# Side-chain swaps in a minibinder against a bacterial thioredoxin-like protein

The binder covers a largely hydrophobic surface on a bacterial thioredoxin-like fold domain-containing protein. A short helix and its flanking loops supply leucines, valines and an exposed aspartate, and a neighbouring loop adds serine, proline, glycine and cysteine.

Target sequence: MKIELFYSPGCAKCVAATAALKAAALAAVSGVEWQEVNVLDSLDRAVELGVLTLPALAVDGELVFTALPSPTQLAVALRRRHAERGHGT

Starting binder, 88 residues: SPEEKWRRAKREFRELQERFEKLMRELEAAKTKREIRMVLKGLARVHFELMILIDQNQEQPKEFLNDVSALAEEVKREMIELTRRLKA

Co-folded model of the target and the binder:
């Protein structure tokens, strides 16, 4: 499971929120790959995924959040996606 | 200083407006999907820089922030249109 957080430079609130979100993601699902993508350095990727608002969060190449979730919201979403792939049986 | 930050914010907005206008002229001259894609990337950069400007200047007059937001919405509309053209 690969997570891409698209962010803008100079967003001080994003820096603090990003750390909490990363911690929540790593705790929610083992083997999570976490990447923080500066949209100004990766315009091709942002355009490819259709990023129109910031911050945005993609899971396995699909935009899941177009507004910053809480750490709890992120953890719930990732656990549901992981369970659906792993068959919780 | 607050006054220098305000002057800088107004200058950045003017520069972003000029970059948008230039990109729209380049779009009029664009003939290939590659050229259109280059314009789309430029528009994306302008859009994200407008969003950064709003985020960093929340204390400025509401009229200014509304003007920046209006341009950001216009740039976004052009990006959506170009994305549609490139996939057709």
């Amino acid at each position: 499971m690969k997570i891409e957080l698209f962010y803008s430079p100079g967003c001080a609130k994003c820096v603090a929120a990003t750390a909490a979100l990363k911690a929540a993601a790593l705790a929610a699902v083992s083997g999570v790959e976490w990447q923080e993508v500066n949209v100004l350095d990766s315009l091709d990727r942002a355009v490819e995924l259709g990023v129109l608002t910031l911050p945005a969060l993609a899971v396995d190449g699909e935009l899941v959040f177009t507004a910053l979730p809480s750490p709890t919201q992120l953890a719930v979403a990732l656990r549901r996606r992981h369970a659906e792939r792993g068959h919780g049986t | 200083s607050p006054e220098e930050k305000w002057r800088r914010a107004k200058r950045e907005f003017r520069e972003l407006q000029e970059r948008f206008e230039k990109l729209m002229r380049e779009l009029e001259a664009a003939k290939t999907k590659r050229e259109i894609r280059m314009v789309l990337k430029g528009l994306a950069r302008v859009h994200f820089e407008l969003m950064i400007l709003i985020d960093q200047n929340q204390e400025q007059p509401k009229e200014f922030l509304n003007d920046v937001s209006a341009l950001a919405e216009e740039v976004k509309r052009e990006m959506i249109e170009l994305t549609r053209r490139l996939k057709a």

The binder's second helix lies across this surface. Its Phe48 sits among target Val39, Leu43, Ala46, Val51 and Leu54, and its Lys41 forms a salt bridge with target Asp44. From the third helix, binder Lys76, Met79 and Ile80 gather around target Leu52.

All structures and binding outcomes here are predictions, with no experiment behind them. Each candidate is built on and compared with the template, the best design up to that point.

## I80M

In simulations of the complex, the I80M candidate is predicted to bind about as favorably as the template. Isoleucine and methionine at this third-helix position both rest against target Leu52, so the contact appears to accept a flexible chain as readily as a branched one. The template keeps Ile80.

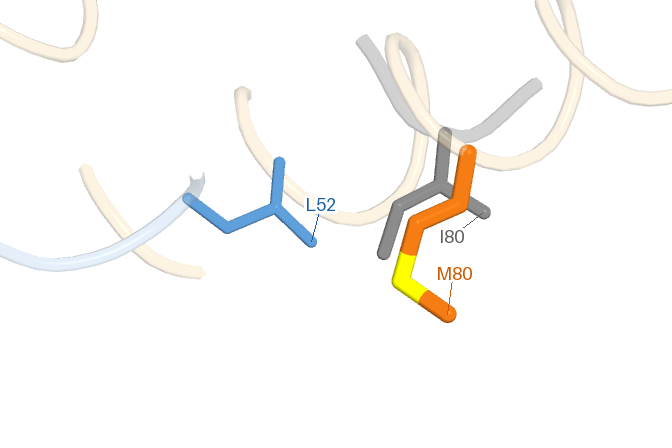
I80M beside target Leu52, with the old side chain in gray, the new one in orange and the target residue in blue. Throughout, dashed lines are the polar contacts of just the one model drawn; the text goes by what most predictions agree on, which may be fewer bonds.

## Q60A

Q60A in the binder is expected to leave affinity for the target intact. Position 60 lies in a loop, where neither glutamine nor alanine makes lasting contact with the target. Binder Met51 loses its contact with target Thr53, at no evident cost. The swap is not carried forward.

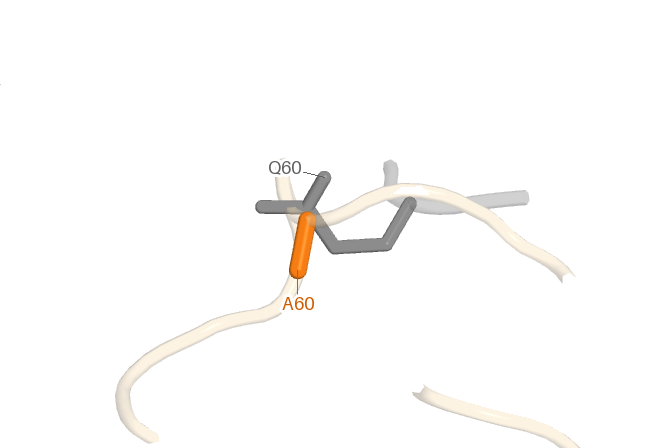
Q60A, with no target residue near enough to be drawn.

## R45I and F48I

Predicted binding after R45I and F48I is sharply reduced. In the template's second helix, Arg45 hydrogen-bonds to the backbone of target Leu40 and leans on target Leu43, while Phe48 fills the hydrophobic patch.

The candidate cannot be placed reliably on the target. Isoleucine offers neither arginine's hydrogen-bond donors nor phenylalanine's broad ring, so either swap could be responsible. Both are dropped.

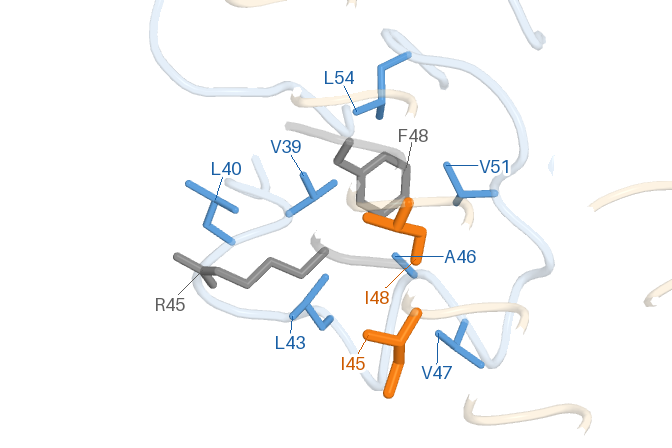
R45I and F48I with target Val39, Leu40, Leu43, Ala46, Val47, Val51 and Leu54.

## L40A and F48L

In the modelled complex, the candidate with L40A and F48L is predicted to bind less favorably than the template. Before the swaps, binder Leu40 covers target Val47, two helical turns from binder Phe48. Afterwards the binding geometry is too uncertain to assign contacts. Both swaps remove hydrophobic surface, a plausible cause, though their shares cannot be separated. The template stays as it is.

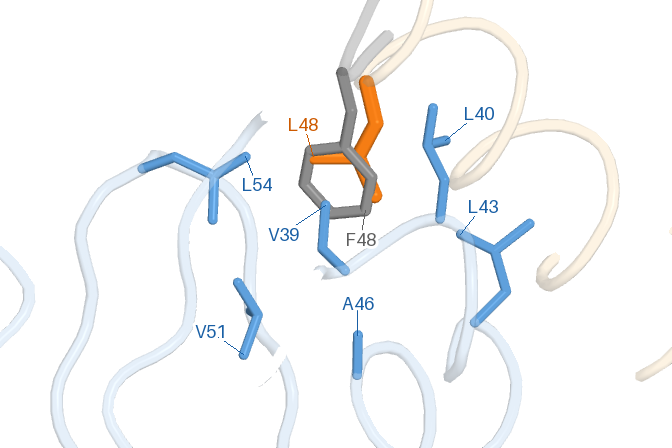
F48L with target Val39, Leu40, Leu43, Ala46, Val51 and Leu54.

## M51L

M51L is expected to raise affinity for the target. Met51, on the binder's second helix, packs against target Thr53 and Leu54, whereas leucine only grazes those two and target Leu52.

These lighter contacts do not explain the gain. One possibility is that leucine, with fewer rotatable bonds, settles beside the target loop at less cost. Leu51 joins the template.

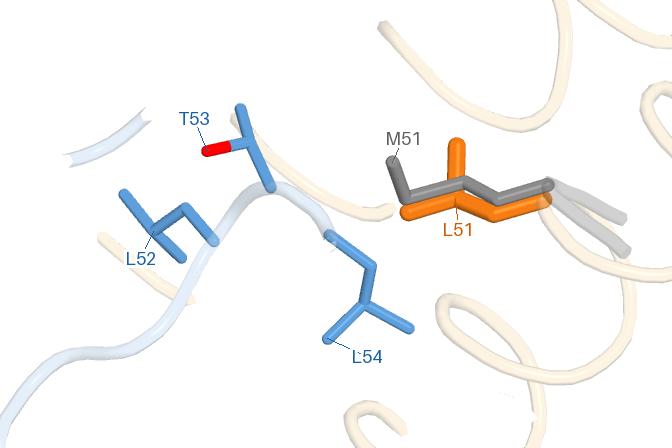
M51L beside target Leu52, Thr53 and Leu54.

## I52V

Binding after I52V is tentatively predicted to fall. Binder Ile52 reaches from the second helix to target Ser8, Pro9 and Leu40. Valine, one carbon smaller, just brushes the first two and misses the third. Since both side chains are branched and nonpolar, the shorter reach is the likely cause. Ile52 stays.

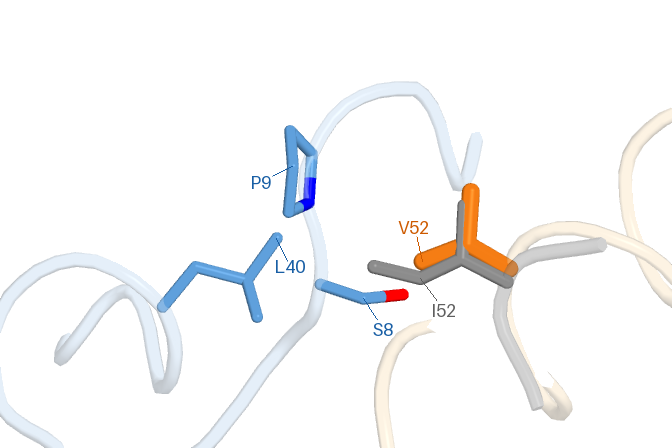
I52V with target Ser8, Pro9 and Leu40.

## I80Q

In simulations, the I80Q candidate is predicted to bind about as well as the template. Glutamine lies against target Leu52 just as isoleucine does, presumably through its methylene groups. Together with I80M, this suggests that binder position 80 accepts fairly varied side chains of moderate length. The template retains Ile80.

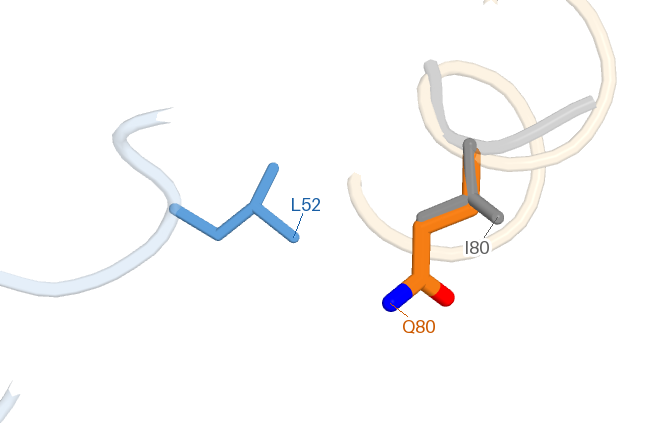
I80Q beside target Leu52.

## F48H

F48H in the binder is expected to lower affinity greatly. Phenylalanine touches five nonpolar target side chains, while the histidine candidate has no dependable placement. Histidine keeps a flat ring, but it is smaller, and its polar nitrogens are probably costly to bury among valines and leucines. The swap is set aside.

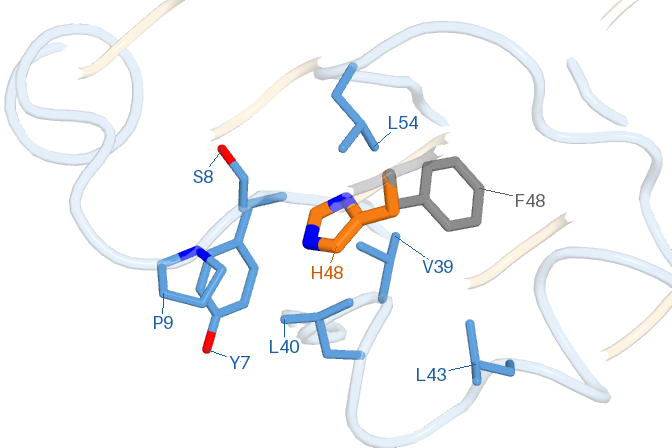
F48H laid onto the template's pose, with target Tyr7, Ser8, Pro9, Val39, Leu40, Leu43 and Leu54.

## F48L

Computed binding after F48L alone is much weaker. Leucine still reaches target Val39, Leu43 and Leu54, but loses phenylalanine's contacts with target Ala46 and Val51.

Contacts also shift along the helix. Binder Ala44 replaces binder Leu40 against target Val47, and binder Lys41 stops packing against target Leu43 and Asp44. Binder Asp55 gains a hydrogen bond to target Ser8 and a contact with target Cys11. Hydrophobicity alone seems insufficient at position 48 without a ring wide enough to span the patch. The template keeps Phe48.

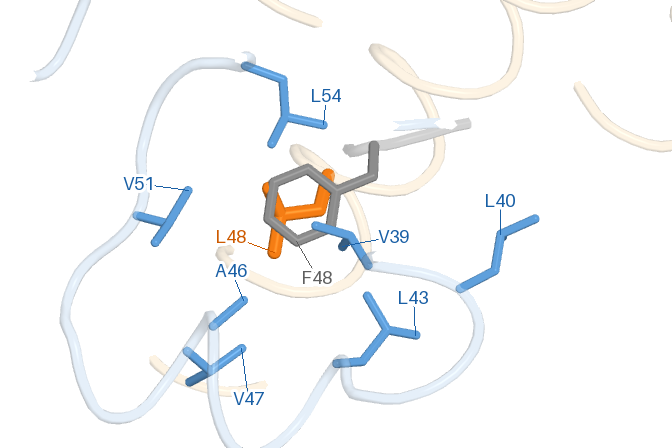
F48L among target Val39, Leu40, Leu43, Ala46, Val47, Val51 and Leu54.

## R37Y

In simulations, the R37Y candidate is predicted to bind more favorably than the template. Arg37, near the start of the binder's second helix, has no persistent partner on the target. Tyrosine hydrogen-bonds to target Asp44 and rests on target Val47.

A ring tipped with a hydroxyl suits a spot where an acidic and a nonpolar side chain lie one turn apart, and the added contacts probably account for the gain. Tyr37 is carried forward.

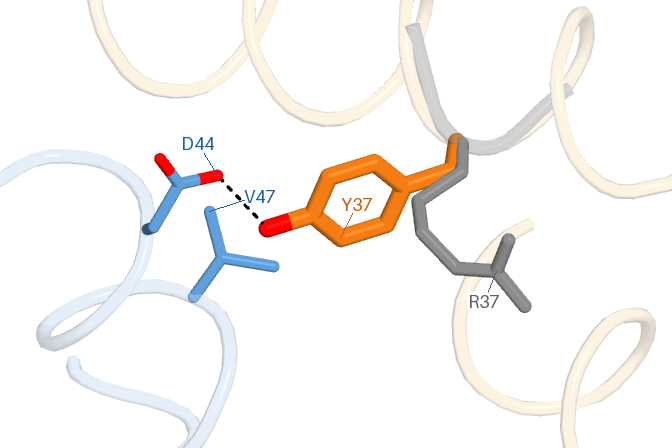
R37Y with target Asp44 and Val47.

## L51F

L51F is expected to lower affinity for the target. Binder Leu51 skims target Leu52 and Leu54, while phenylalanine presses on the latter. Binder Ile52 trades target Leu40 for Gly10, and binder Asp55 gains a hydrogen bond to the backbone of target Ala12. The larger ring may nudge the helix out of its preferred seat, so that closer local contact brings no overall benefit. Leu51 stays.

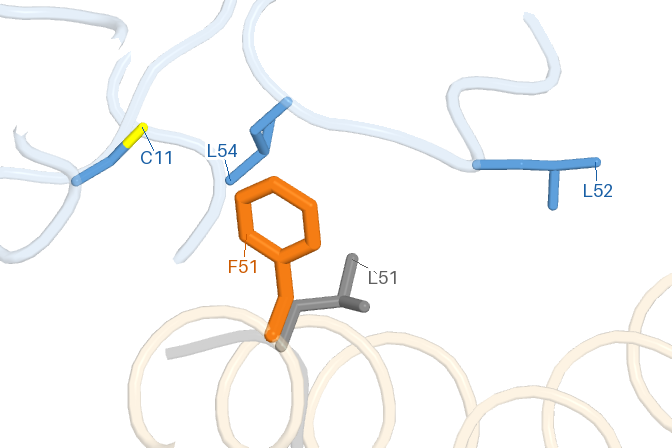
L51F with target Cys11, Leu52 and Leu54.

## F48D

Predicted binding after F48D drops steeply. Aspartate keeps none of phenylalanine's contacts and finds no stable ones of its own, and the binder sits differently on the target. A short, charged side chain is expensive to strip of water, and this nonpolar patch likely offers nothing in return. The template is unchanged.

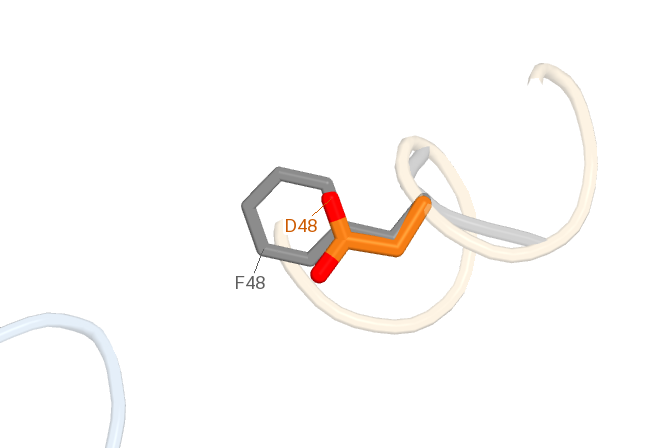
F48D with the old binder laid onto the new pose and no target residue close enough to be drawn.

## H47N and F48Y

In the modelled complex, the candidate with H47N and F48Y is predicted to bind more favorably than the template. Binder Asn47 preserves histidine's hydrogen bond to the backbone of target Leu52, though it no longer packs against that residue. Binder Tyr48 keeps all of phenylalanine's partners, adds target Leu40 and hydrogen-bonds to the backbone of target Val51.

Elsewhere, binder Leu51, Ile52 and Asp55 pick up target Thr53, Gly10 and Cys11, respectively, while binder Lys41, Ile52 and Lys76 lose target Leu43, Leu40 and Leu52. A ring that fills the patch and also satisfies a backbone group is an appealing explanation, but neither swap is tested alone. Both enter the template.

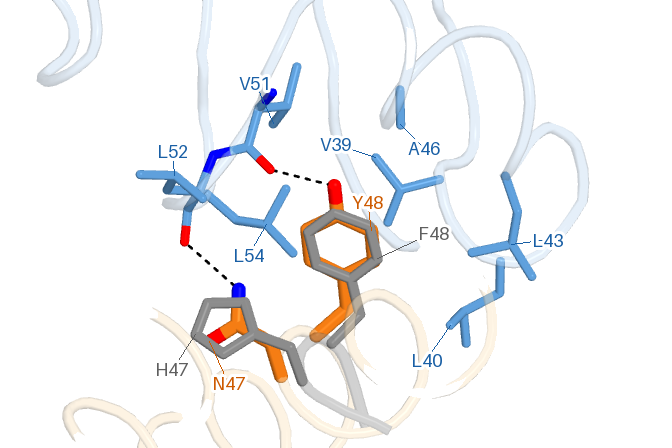
H47N and F48Y with target Val39, Leu40, Leu43, Ala46, Val51, Leu52 and Leu54.

## I52T and D55W

Together, I52T and D55W are expected to lower affinity. Binder Ile52 lies against target Ser8 and Gly10, and threonine replaces this packing with a hydrogen bond to that serine. One turn along, binder Asp55 touches target Cys11 and hydrogen-bonds to the backbone of target Ala12. Tryptophan loses that bond while covering target Gly10, Cys11 and Leu54.

Binder Lys76 also regains target Leu52. The new contacts apparently fail to repay the lost ones, although the cost cannot be assigned to either swap. Neither is kept.

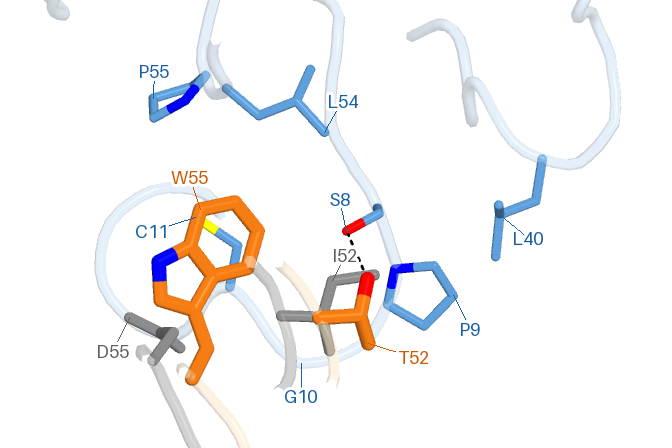
I52T and D55W with target Ser8, Pro9, Gly10, Cys11, Leu40, Leu54 and Pro55.

## L51Y

Binding after L51Y is tentatively predicted to weaken. Leucine and tyrosine both contact target Thr53, so the differences lie nearby. Binder Asp55 lets go of target Cys11 and Ala12, binder Ile52 moves from target Gly10 to Leu40, and binder Lys76 returns to target Leu52. As with L51F, an aromatic ring here seems to disturb how its neighbours sit. The template keeps Leu51.

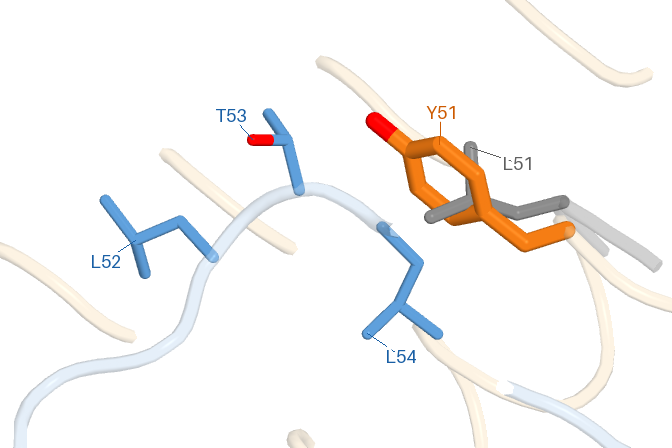
L51Y beside target Leu52, Thr53 and Leu54.

## Y48L and D55F

In simulations, the candidate with Y48L and D55F is predicted to bind far less favorably than the template. Of tyrosine's partners, leucine retains only target Val39 and Leu54, and the hydrogen bond to target Val51 disappears. Binder Phe55 still touches target Cys11 but cannot make aspartate's bond to target Ala12.

Binder Gln56 loses its hydrogen bond to the backbone of target Gly10, binder Ile52 shifts from that glycine to target Leu40, and binder Arg45 stops packing against that leucine. The earlier F48L result points toward position 48, though D55F may contribute. Both swaps are dropped.

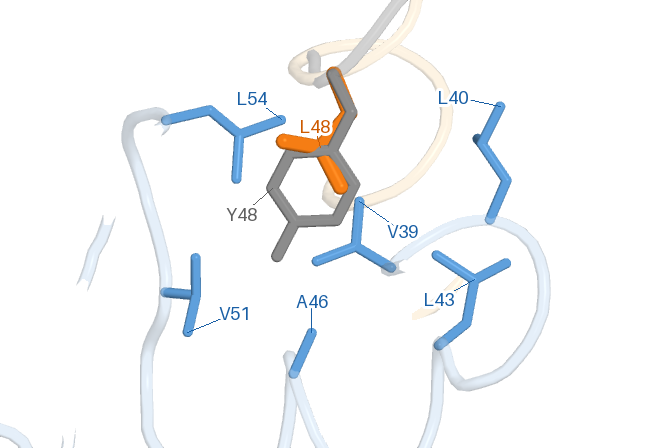
Y48L with target Val39, Leu40, Leu43, Ala46, Val51 and Leu54.

## The design with R37Y, H47N, F48Y and M51L

The best design of the series carries these four swaps, all on the second helix. It is predicted to bind far better than the starting binder, and its interface is modelled with confidence.

Final sequence: SPEEKWRRAKREFRELQERFEKLMRELEAAKTKREIYMVLKGLARVNYELLILIDQNQEQPKEFLNDVSALAEEVKREMIELTRRLKA

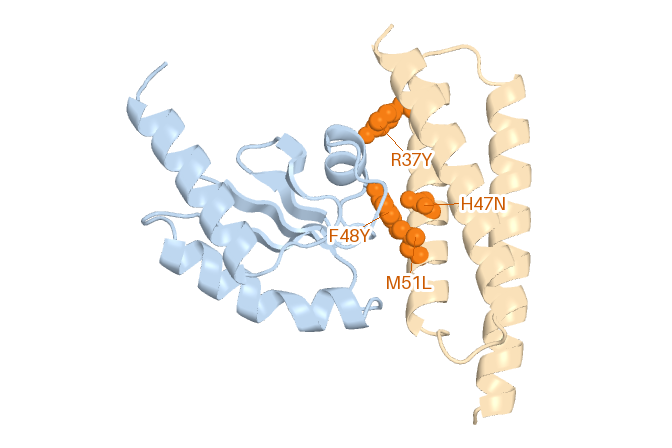
The whole final complex, with the target in pale blue, the binder in pale orange and the side chains that differ from the start as orange spheres.

## What this target wants from a binder

Above all, the predictions favor a six-membered aromatic ring at binder position 48, spanning target Val39, Leu43, Ala46, Val51 and Leu54. Phenylalanine serves, and tyrosine paired with binder Asn47 does better. Every candidate with leucine, isoleucine, histidine or aspartate there fares worse.

Beside that anchor, they favor aliphatic side chains of a particular size. At binder position 51, leucine outranks methionine, phenylalanine and tyrosine. At position 52, isoleucine outranks the shorter valine.

At the rim, the favored design uses Tyr37 and Lys41 to engage target Asp44, and its Tyr37 and Leu40 cover target Val47. Binder Arg45, Asn47, Asp55 and Gln56 hydrogen-bond to the target backbone, although no candidate isolates the value of those bonds. Binder Met79 and Ile80 cover target Leu52, with position 80 also accepting methionine or glutamine.

The predictions argue against a small, aliphatic or charged residue at binder position 48, an aromatic ring at 51 and a shorter side chain at 52. Large aromatics at 55 also merit caution, though they are seen only in paired swaps.